Mutational analysis of a minibinder against a sigma-70 region 2 protein

The target is an RNA polymerase sigma-70 region 2 domain-containing protein from Bacteroidota.

Target sequence: MSVYTVEELIEGIRLQDNAVLQYIYKEYYPTVYHFILSNSGTPDDAKDIFQESIIIIYRKLKEENHFFLNSSFKTFIYSIARHLWLKNLRNQKYEDKKIADQQKFIELKEEPFKIENEDLRMRLYQKYFMKLPEDCQKILSLTVKDVPQKEIARILGFKSENYVKKRKHFCKEFLVRKIKEDPLYNDLLDE

Starting binder sequence: DELSIYQVKKENGNVAFLPADKDKDGKLYADIFIDDGDSQKAFTVYLKDKDEIEKVLVYLYLRI

A model of the two together, with the target as the first chain:
Amino acid sequence: MSVYTVEELIEGIRLQDNAVLQYIYKEYYPTVYHFILSNSGTPDDAKDIFQESIIIIYRKLKEENHFFLNSSFKTFIYSIARHLWLKNLRNQKYEDKKIADQQKFIELKEEPFKIENEDLRMRLYQKYFMKLPEDCQKILSLTVKDVPQKEIARILGFKSENYVKKRKHFCKEFLVRKIKEDPLYNDLLDE
Amino acid sequence: DELSIYQVKKENGNVAFLPADKDKDGKLYADIFIDDGDSQKAFTVYLKDKDEIEKVLVYLYLRI
Repeated sequence: MSVYTVEELIEGIRLQDNAVLQYIYKEYYPTVYHFILSNSGTPDDAKDIFQESIIIIYRKLKEENHFFLNSSFKTFIYSIARHLWLKNLRNQKYEDKKIADQQKFIELKEEPFKIENEDLRMRLYQKYFMKLPEDCQKILSLTVKDVPQKEIARILGFKSENYVKKRKHFCKEFLVRKIKEDPLYNDLLDE
Repeated sequence: DELSIYQVKKENGNVAFLPADKDKDGKLYADIFIDDGDSQKAFTVYLKDKDEIEKVLVYLYLRI
């Protein structure tokens, strides 16, 4: 069991609590260390990226008194560290090539990646999102802004949060059906 | 270097994170990290403006 809850970890960072910060370093630094070293980094890089990750979190907490995290703290800090490292790798490739047009794709060593199918998938979802009924678009937009279903119901004038839940399910199924009917869908089946 | 970190809770309870940042030229982009258990995939998308961040979050929410 974790010594600290996610809320306690966030508060410890906000207050610069040394005991919490030491716990965070002990518990989460190894994951970042292994990722960085597996992806062309040095131990100094891992240390710098982890420290920068903590600084970024601290700055966001000073800007947002009501920050809420829907996931584990491990997942959260790891996503930041991966982003910072990917940004660092992107900058290195830009400097090496001097005229780099292809900064969109970086191969992470542990995860071979075929980007063209994912780009096609994203484009199909976005295409058919715009063709959803208007209430579907509003429900999904509010959902991704982390608006609770009860408040979505109030904002959009629906009967209850159960209605929003059922309608959201319909919206997703409608979208998936339209995507499967698109001629380009066969290109996604190779995945 | 104005990193913004967006999150969306999927219906299965998992959370997707979307870091959005600006490159050296000031162009807005977001990093998509897809973790399917056995593999991790990274995909960078350049965005015209912050309104397109919402479209990416909808994609992540709906992605099967």

All structures, and all gains, losses and neutral effects described here, are computed rather than measured.

(1) The first variant introduces S4E, S39K and K41F into the starting binder, where S4 grazes target K60, S39 has no stable partner, and K41 brushes target E111 and F113. The combination is predicted to be beneficial and becomes the parent sequence. F41 packs against target E116, while E4 and K39 make no lasting contact. The added packing may help, although its contribution is not isolated.

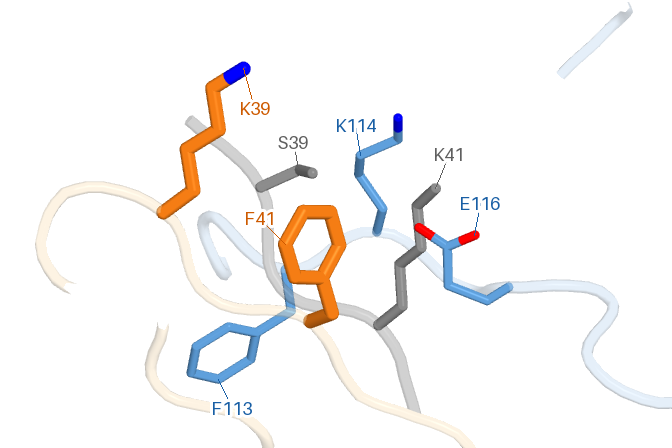
K41F and S39K near target F113, K114 and E116, with old side chains gray, new ones orange and target residues blue. Dashes in these pictures mark polar contacts in a single prediction; the text follows the consensus of the predictions, so the two can differ.

(2) Q40R, A42I and T44I alter the binder's fourth strand. Q40 and A42 rest on target F113, A42 shares a backbone hydrogen bond with target K114, and T44 hydrogen-bonds to target R90. The modelled interface deteriorates sharply. R40 only grazes the target, I42 meets target R82, and I44 touches R90 without a hydrogen bond. The larger side chains may disturb the strand's backbone pairing.

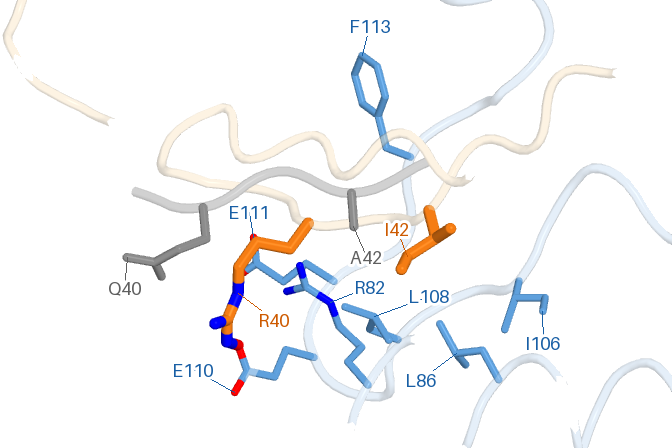
A42I and Q40R beside target R82, E110, E111 and F113.

(3) D21L, D35Y and Y61Q replace an aspartate bonded to target H83 and K87, another hydrogen-bonded to target T75, and a helix tyrosine lying on target T143 and V144. The variant is predicted to be strongly deleterious. No reliable pose emerges, but losing both carboxylates plausibly deprives the sheet of polar anchors.

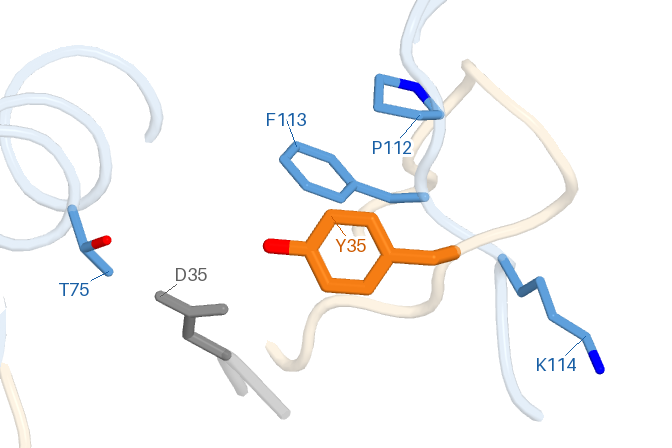
D35Y, overlaid on the parent pose, near target T75, P112 and F113.

(4) K9Q, F17Q and A42D affect three strands. K9 touches target N70, F17 lies among target L69, S71, T75, F76 and S79, and A42 adjoins target F113 and K114. The mutations are predicted to impair binding severely. Q9 bonds to the target N70 backbone and Q17 keeps only part of the ring's packing, while D42 pairs with target R82 but approaches the like-charged E111. Reduced burial and repulsion probably outweigh the new bonds.

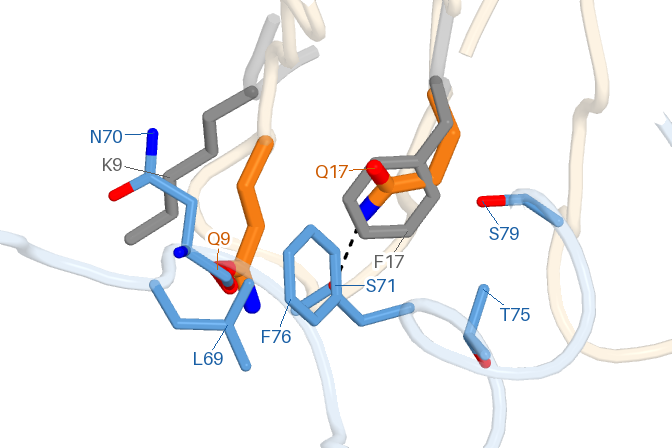
F17Q and K9Q with target N70, S71, F76 and S79.

(5) Q7I, K24I and K55L each introduce an aliphatic side chain. Q7 hydrogen-bonds to the backbone of target F68 and N70, loop residue K24 touches target N91 and Y94 and pairs with E95, and K55 grazes target Q126. The predicted effect is strongly deleterious. The binder cannot be placed reliably, so new contacts offer no explanation, though isoleucine may suit the polar surroundings of position 24 poorly.

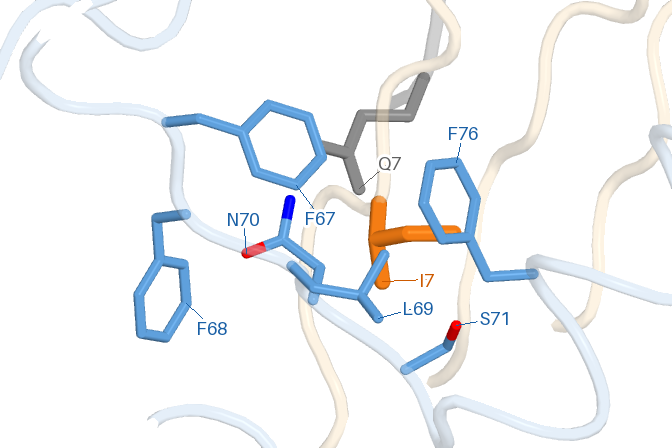
Q7I, overlaid on the parent pose, near target F68, N70 and F76.

(6) F33L accompanies the helix mutations L57N and Y59F. F33 contacts target T75, Y78, S79 and F113, L57 covers target V144, and Y59 hydrogen-bonds to target E118 while lying against R121, M122 and Y125. The modelled interface deteriorates greatly, leaving no dependable pose. A polar amide beside target V144 and the missing tyrosine hydroxyl are both possible causes.

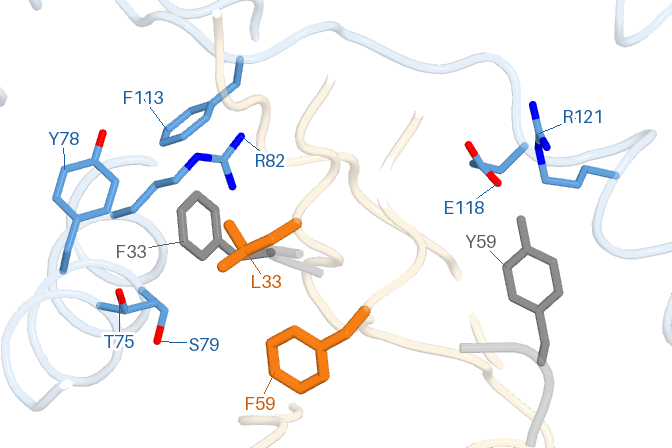
F33L and Y59F, overlaid on the parent pose, with target Y78, F113, E118 and R121.

(7) K9Q, P19L and K55L change residues that respectively touch target N70, rest on target H83 and graze target Q126. This variant is predicted to improve binding and becomes the parent sequence. Q9 hydrogen-bonds to the backbone of target F68 and N70, L19 spans target S79, I80 and H83, and L55 reaches target Q126 and F129. Broader nonpolar packing and the backbone bonds may both contribute. K9Q and K55L were in variants 4 and 5, suggesting that their companions caused those losses.

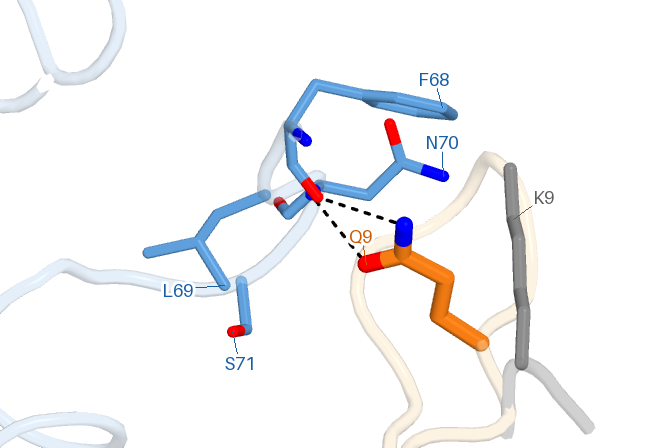
K9Q alongside target F68, L69, N70 and S71.

(8) Q7I, Q9K and E11D modify the first strand and following loop. Both glutamines hydrogen-bond to the target backbone around F68, and E11 brushes target N70. The set is predicted to be neutral and is not retained. I7 packs against target F68 and F76, K9 touches F68, and D11 has no stable partner. Nonpolar contact appears to compensate for the lost hydrogen bonds.

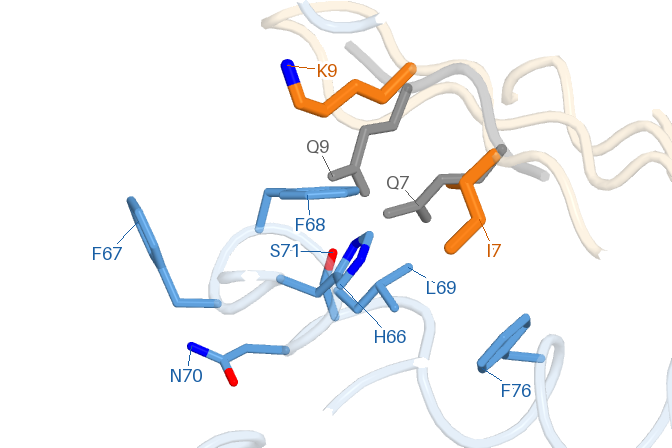
Q7I and Q9K near target F67, F68, N70 and F76.

(9) K10E, L19I and D31A lie in the sheet. The K10 backbone bonds to target N70, L19 covers target S79, I80 and H83, and D31 hydrogen-bonds to H83 and forms a salt bridge with target R90. Binding is predicted to be greatly impaired. The pose shifts, E10 pairs with target K172, I19 loses target S79, and A31 merely touches H83. Removing the D31 carboxylate may release an anchor that positions the sheet.

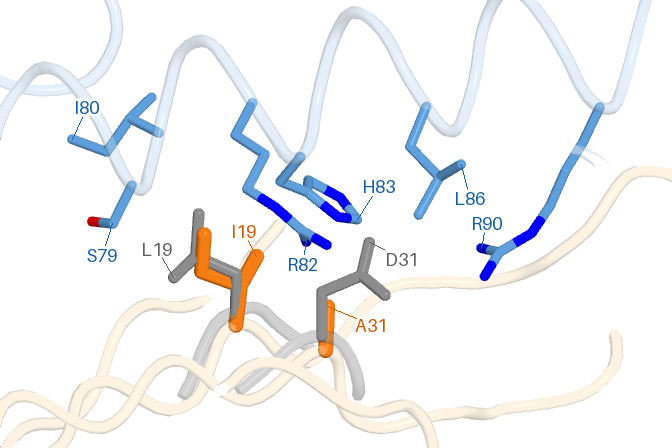
L19I and D31A with target S79, I80, H83 and R90.

(10) G13A, D31L and Y61F replace a glycine skimming target N70 and S71, the aspartate linking target H83 and R90, and the tyrosine on target T143 and V144. Together they are predicted to be highly deleterious. The pose is uncertain, but as in variant 9, a nonpolar residue at position 31 cannot supply the aspartate's bonds, which may explain the loss.

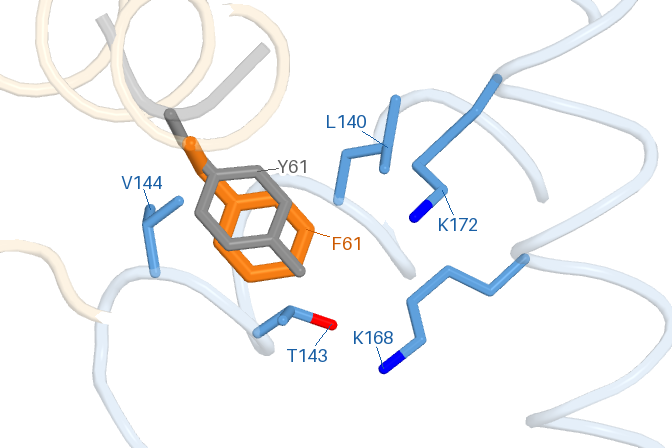
Y61F beside target L140, T143, V144 and K172.

(11) Q9L, K10Y and Y29F make the sheet more hydrophobic. In the parent sequence, Q9 and K10 hydrogen-bond to the target loop around N70, and Y29 rests on target H83. The modelled interface deteriorates markedly. L9 only packs against N70, Y10 has no lasting contact, and F29 meets target H83, K87 and R90. Binder F17 also loses target T75 and S79, suggesting that the disturbance spreads across the sheet.

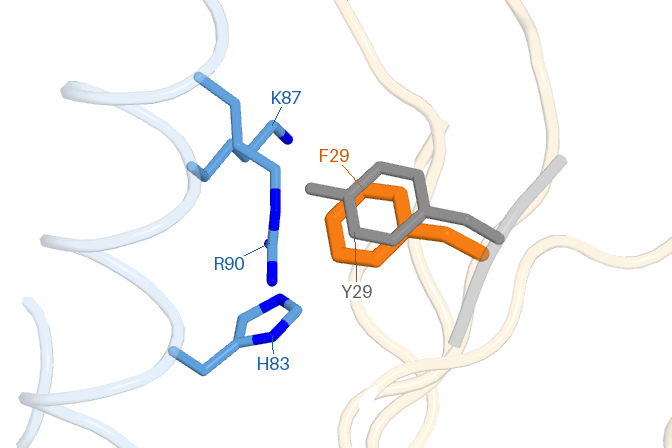
Y29F with target H83, K87 and R90.

(12) K10P, F17W and Y59F alter residues that bond to target N70, pack among target L69, T75, F76 and S79, and bond to target E118, respectively. The variant is predicted to be deleterious. P10 loses contact, W17 retains only L69 and F76, and F59 keeps its packing without the hydrogen bond. Proline may distort the first strand, since binder Q9 also loses its bonds to the target backbone, and tryptophan may fit less well than phenylalanine.

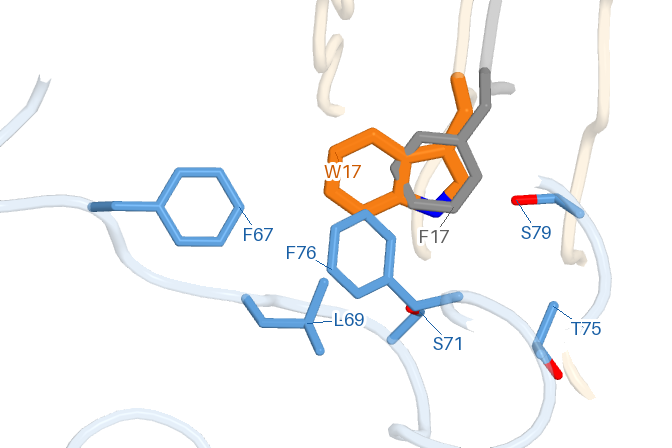
F17W among target L69, T75, F76 and S79.

(13) K24Q, A42I and Y61K replace the lysine paired with target E95, an alanine grazing target R82, E111 and F113, and the tyrosine on target T143 and V144. They are predicted to impair binding. Q24 hydrogen-bonds to target N91, I42 packs against target R82 and F113, and K61 pairs with target D146. These gains apparently fail to offset the lost E95 salt bridge and contacts shed by binder V8, Q9 and F17.

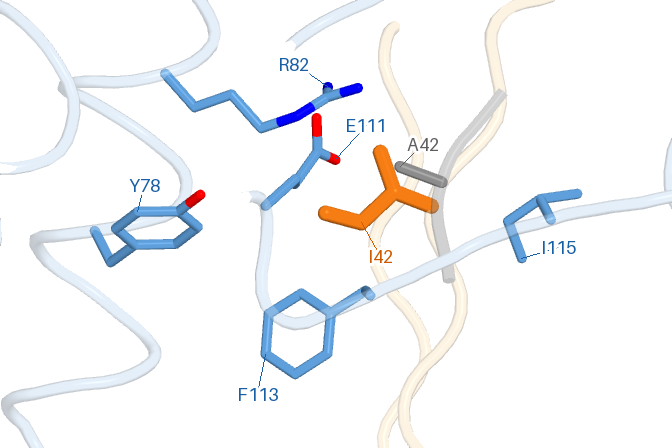
A42I near target R82, E111 and F113.

(14) L19Q, Y59D and L62R put polar or charged groups at packing positions. L19 covers target S79, I80 and H83, Y59 engages target E118, R121, M122 and Y125, and L62 touches target Y125 and K172. The modelled interface deteriorates. In a shifted pose, Q19 hydrogen-bonds to S79 but leaves I80, and neither D59 nor R62 holds a contact. This part of the helix probably needs uncharged, bulky side chains.

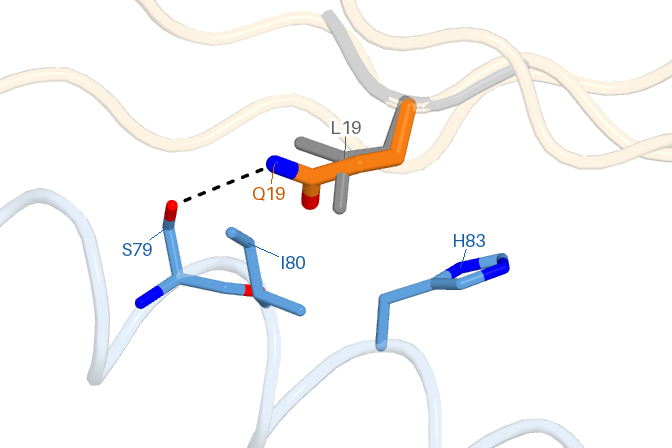
L19Q near target S79, I80 and H83, with the parent binder overlaid on the variant pose.

(15) V45L, Y61D and L62I change a strand residue on target M122 and two helix residues, Y61 on target T143 and V144, and L62 on target Y125 and K172. The predicted effect is neutral, and the parent sequence stands. L45 keeps M122, I62 keeps K172, and D61 forms a salt bridge with that lysine. The charge pair may compensate for the missing ring, while the other mutations preserve aliphatic character.

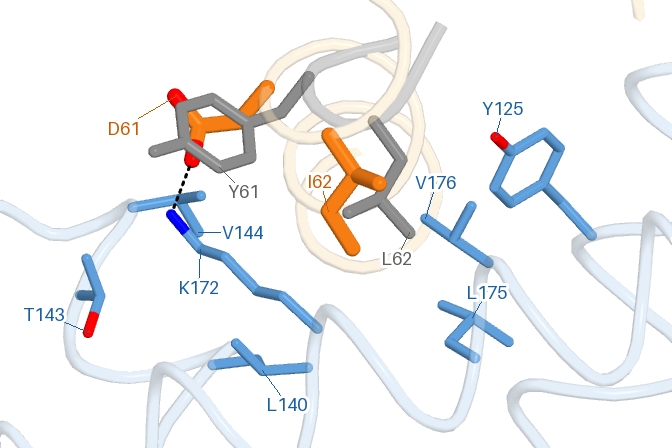
L62I and Y61D with target Y125, T143, V144 and K172.

(16) F33V, V56A and V58I resize nonpolar residues. F33 lies on target T75, Y78 and S79, V56 on target M122, and V58 on target F129, L140 and V144. The modelled interface improves, and the variant becomes the parent sequence. V33 contacts target S79 and F113, A56 only brushes the target, and I58 keeps the same partners. Valine's preference for strands and a fuller fit by isoleucine may help, but the contacts do not settle the cause.

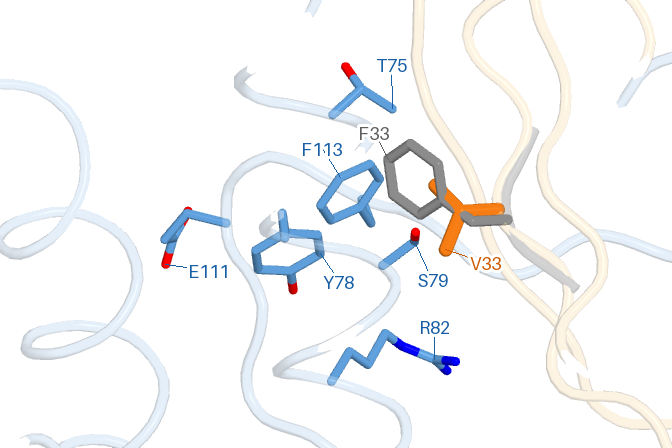
F33V beside target T75, Y78, S79 and F113.

(17) D21H, Y29E and Q40M replace the aspartate bonded to target H83 and K87, a tyrosine now touching target H83 and Q103 and hydrogen-bonded to R90, and a glutamine on target F113. The combination is predicted to be deleterious. H21 only packs against H83, E29 pairs with R90, and M40 gains target T75, Y78 and P112 and a backbone bond to F113. Losing the D21 bonds and the Y29 ring probably costs more than methionine adds.

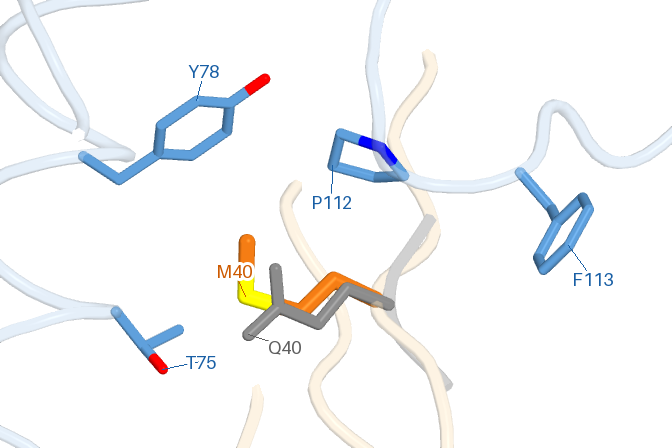
Q40M with target T75, Y78, P112 and F113.

(18) L19P, D21P and D35V remove the leucine on target S79, I80 and H83, the aspartate bonded to target H83 and K87, and the aspartate bonded to target T75. The variant is predicted to impair binding severely. P19 touches only H83, P21 has no stable partner, and V35 meets T75 without a hydrogen bond. Beyond these losses, two prolines probably strain the second strand.

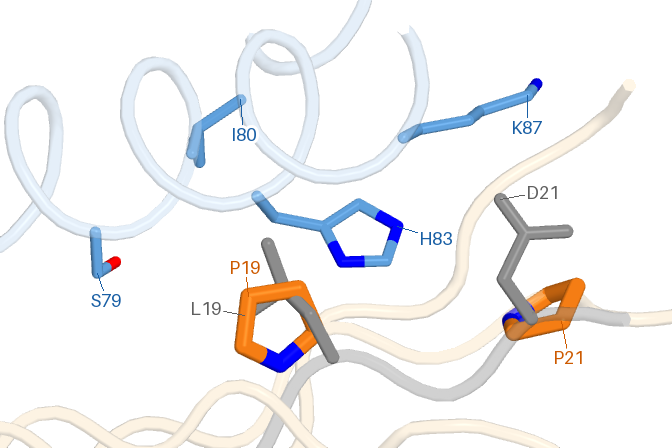
L19P and D21P near target S79, I80, H83 and K87.

The best design is variant 16, which carries S4E, K9Q, P19L, F33V, S39K, K41F, K55L, V56A and V58I. Its interface is modelled with confidence and is predicted to be much improved over the starting one.

Final binder sequence: DELEIYQVQKENGNVAFLLADKDKDGKLYADIVIDDGDKQFAFTVYLKDKDEIELALIYLYLRI

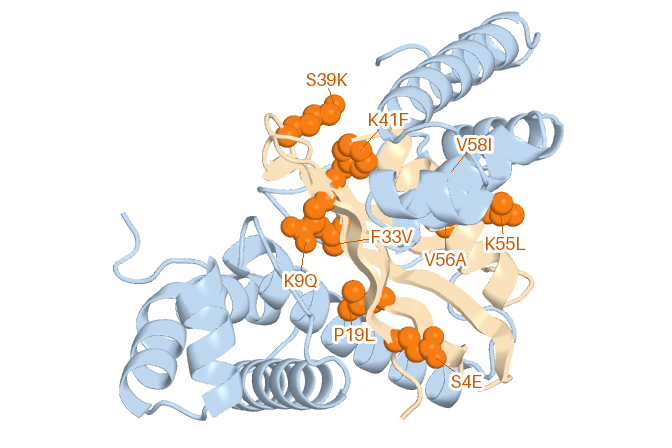
The final complex, with the target pale blue, the binder pale orange and side chains that differ from the start as orange spheres.

Because the mutations are tested in groups, preferences at single positions remain inferences. On the binder's sheet, the predictions favor F17 and L19 against the target surface around F76, S79 and I80. Beside them, they favor carboxylates at 21 and 31, which hydrogen-bond to target H83 and pair with K87 and R90, supported by binder Y29, D35 and T44. Valine suits position 33, and alanine appears preferable to larger residues at 42. On the binder's helix, they favor aliphatic residues at 55, 57, 58 and 62 against target Y125, F129, L140 and V144, with Y59 hydrogen-bonding to target E118.

Binder positions 7, 9 and 61 appear more tolerant when one contact replaces another. The predictions disfavor variants that remove D21 or D31, put prolines in the strands, or make the packing residues at 17, 19, 59 and 62 more polar, even when a new hydrogen bond or salt bridge appears.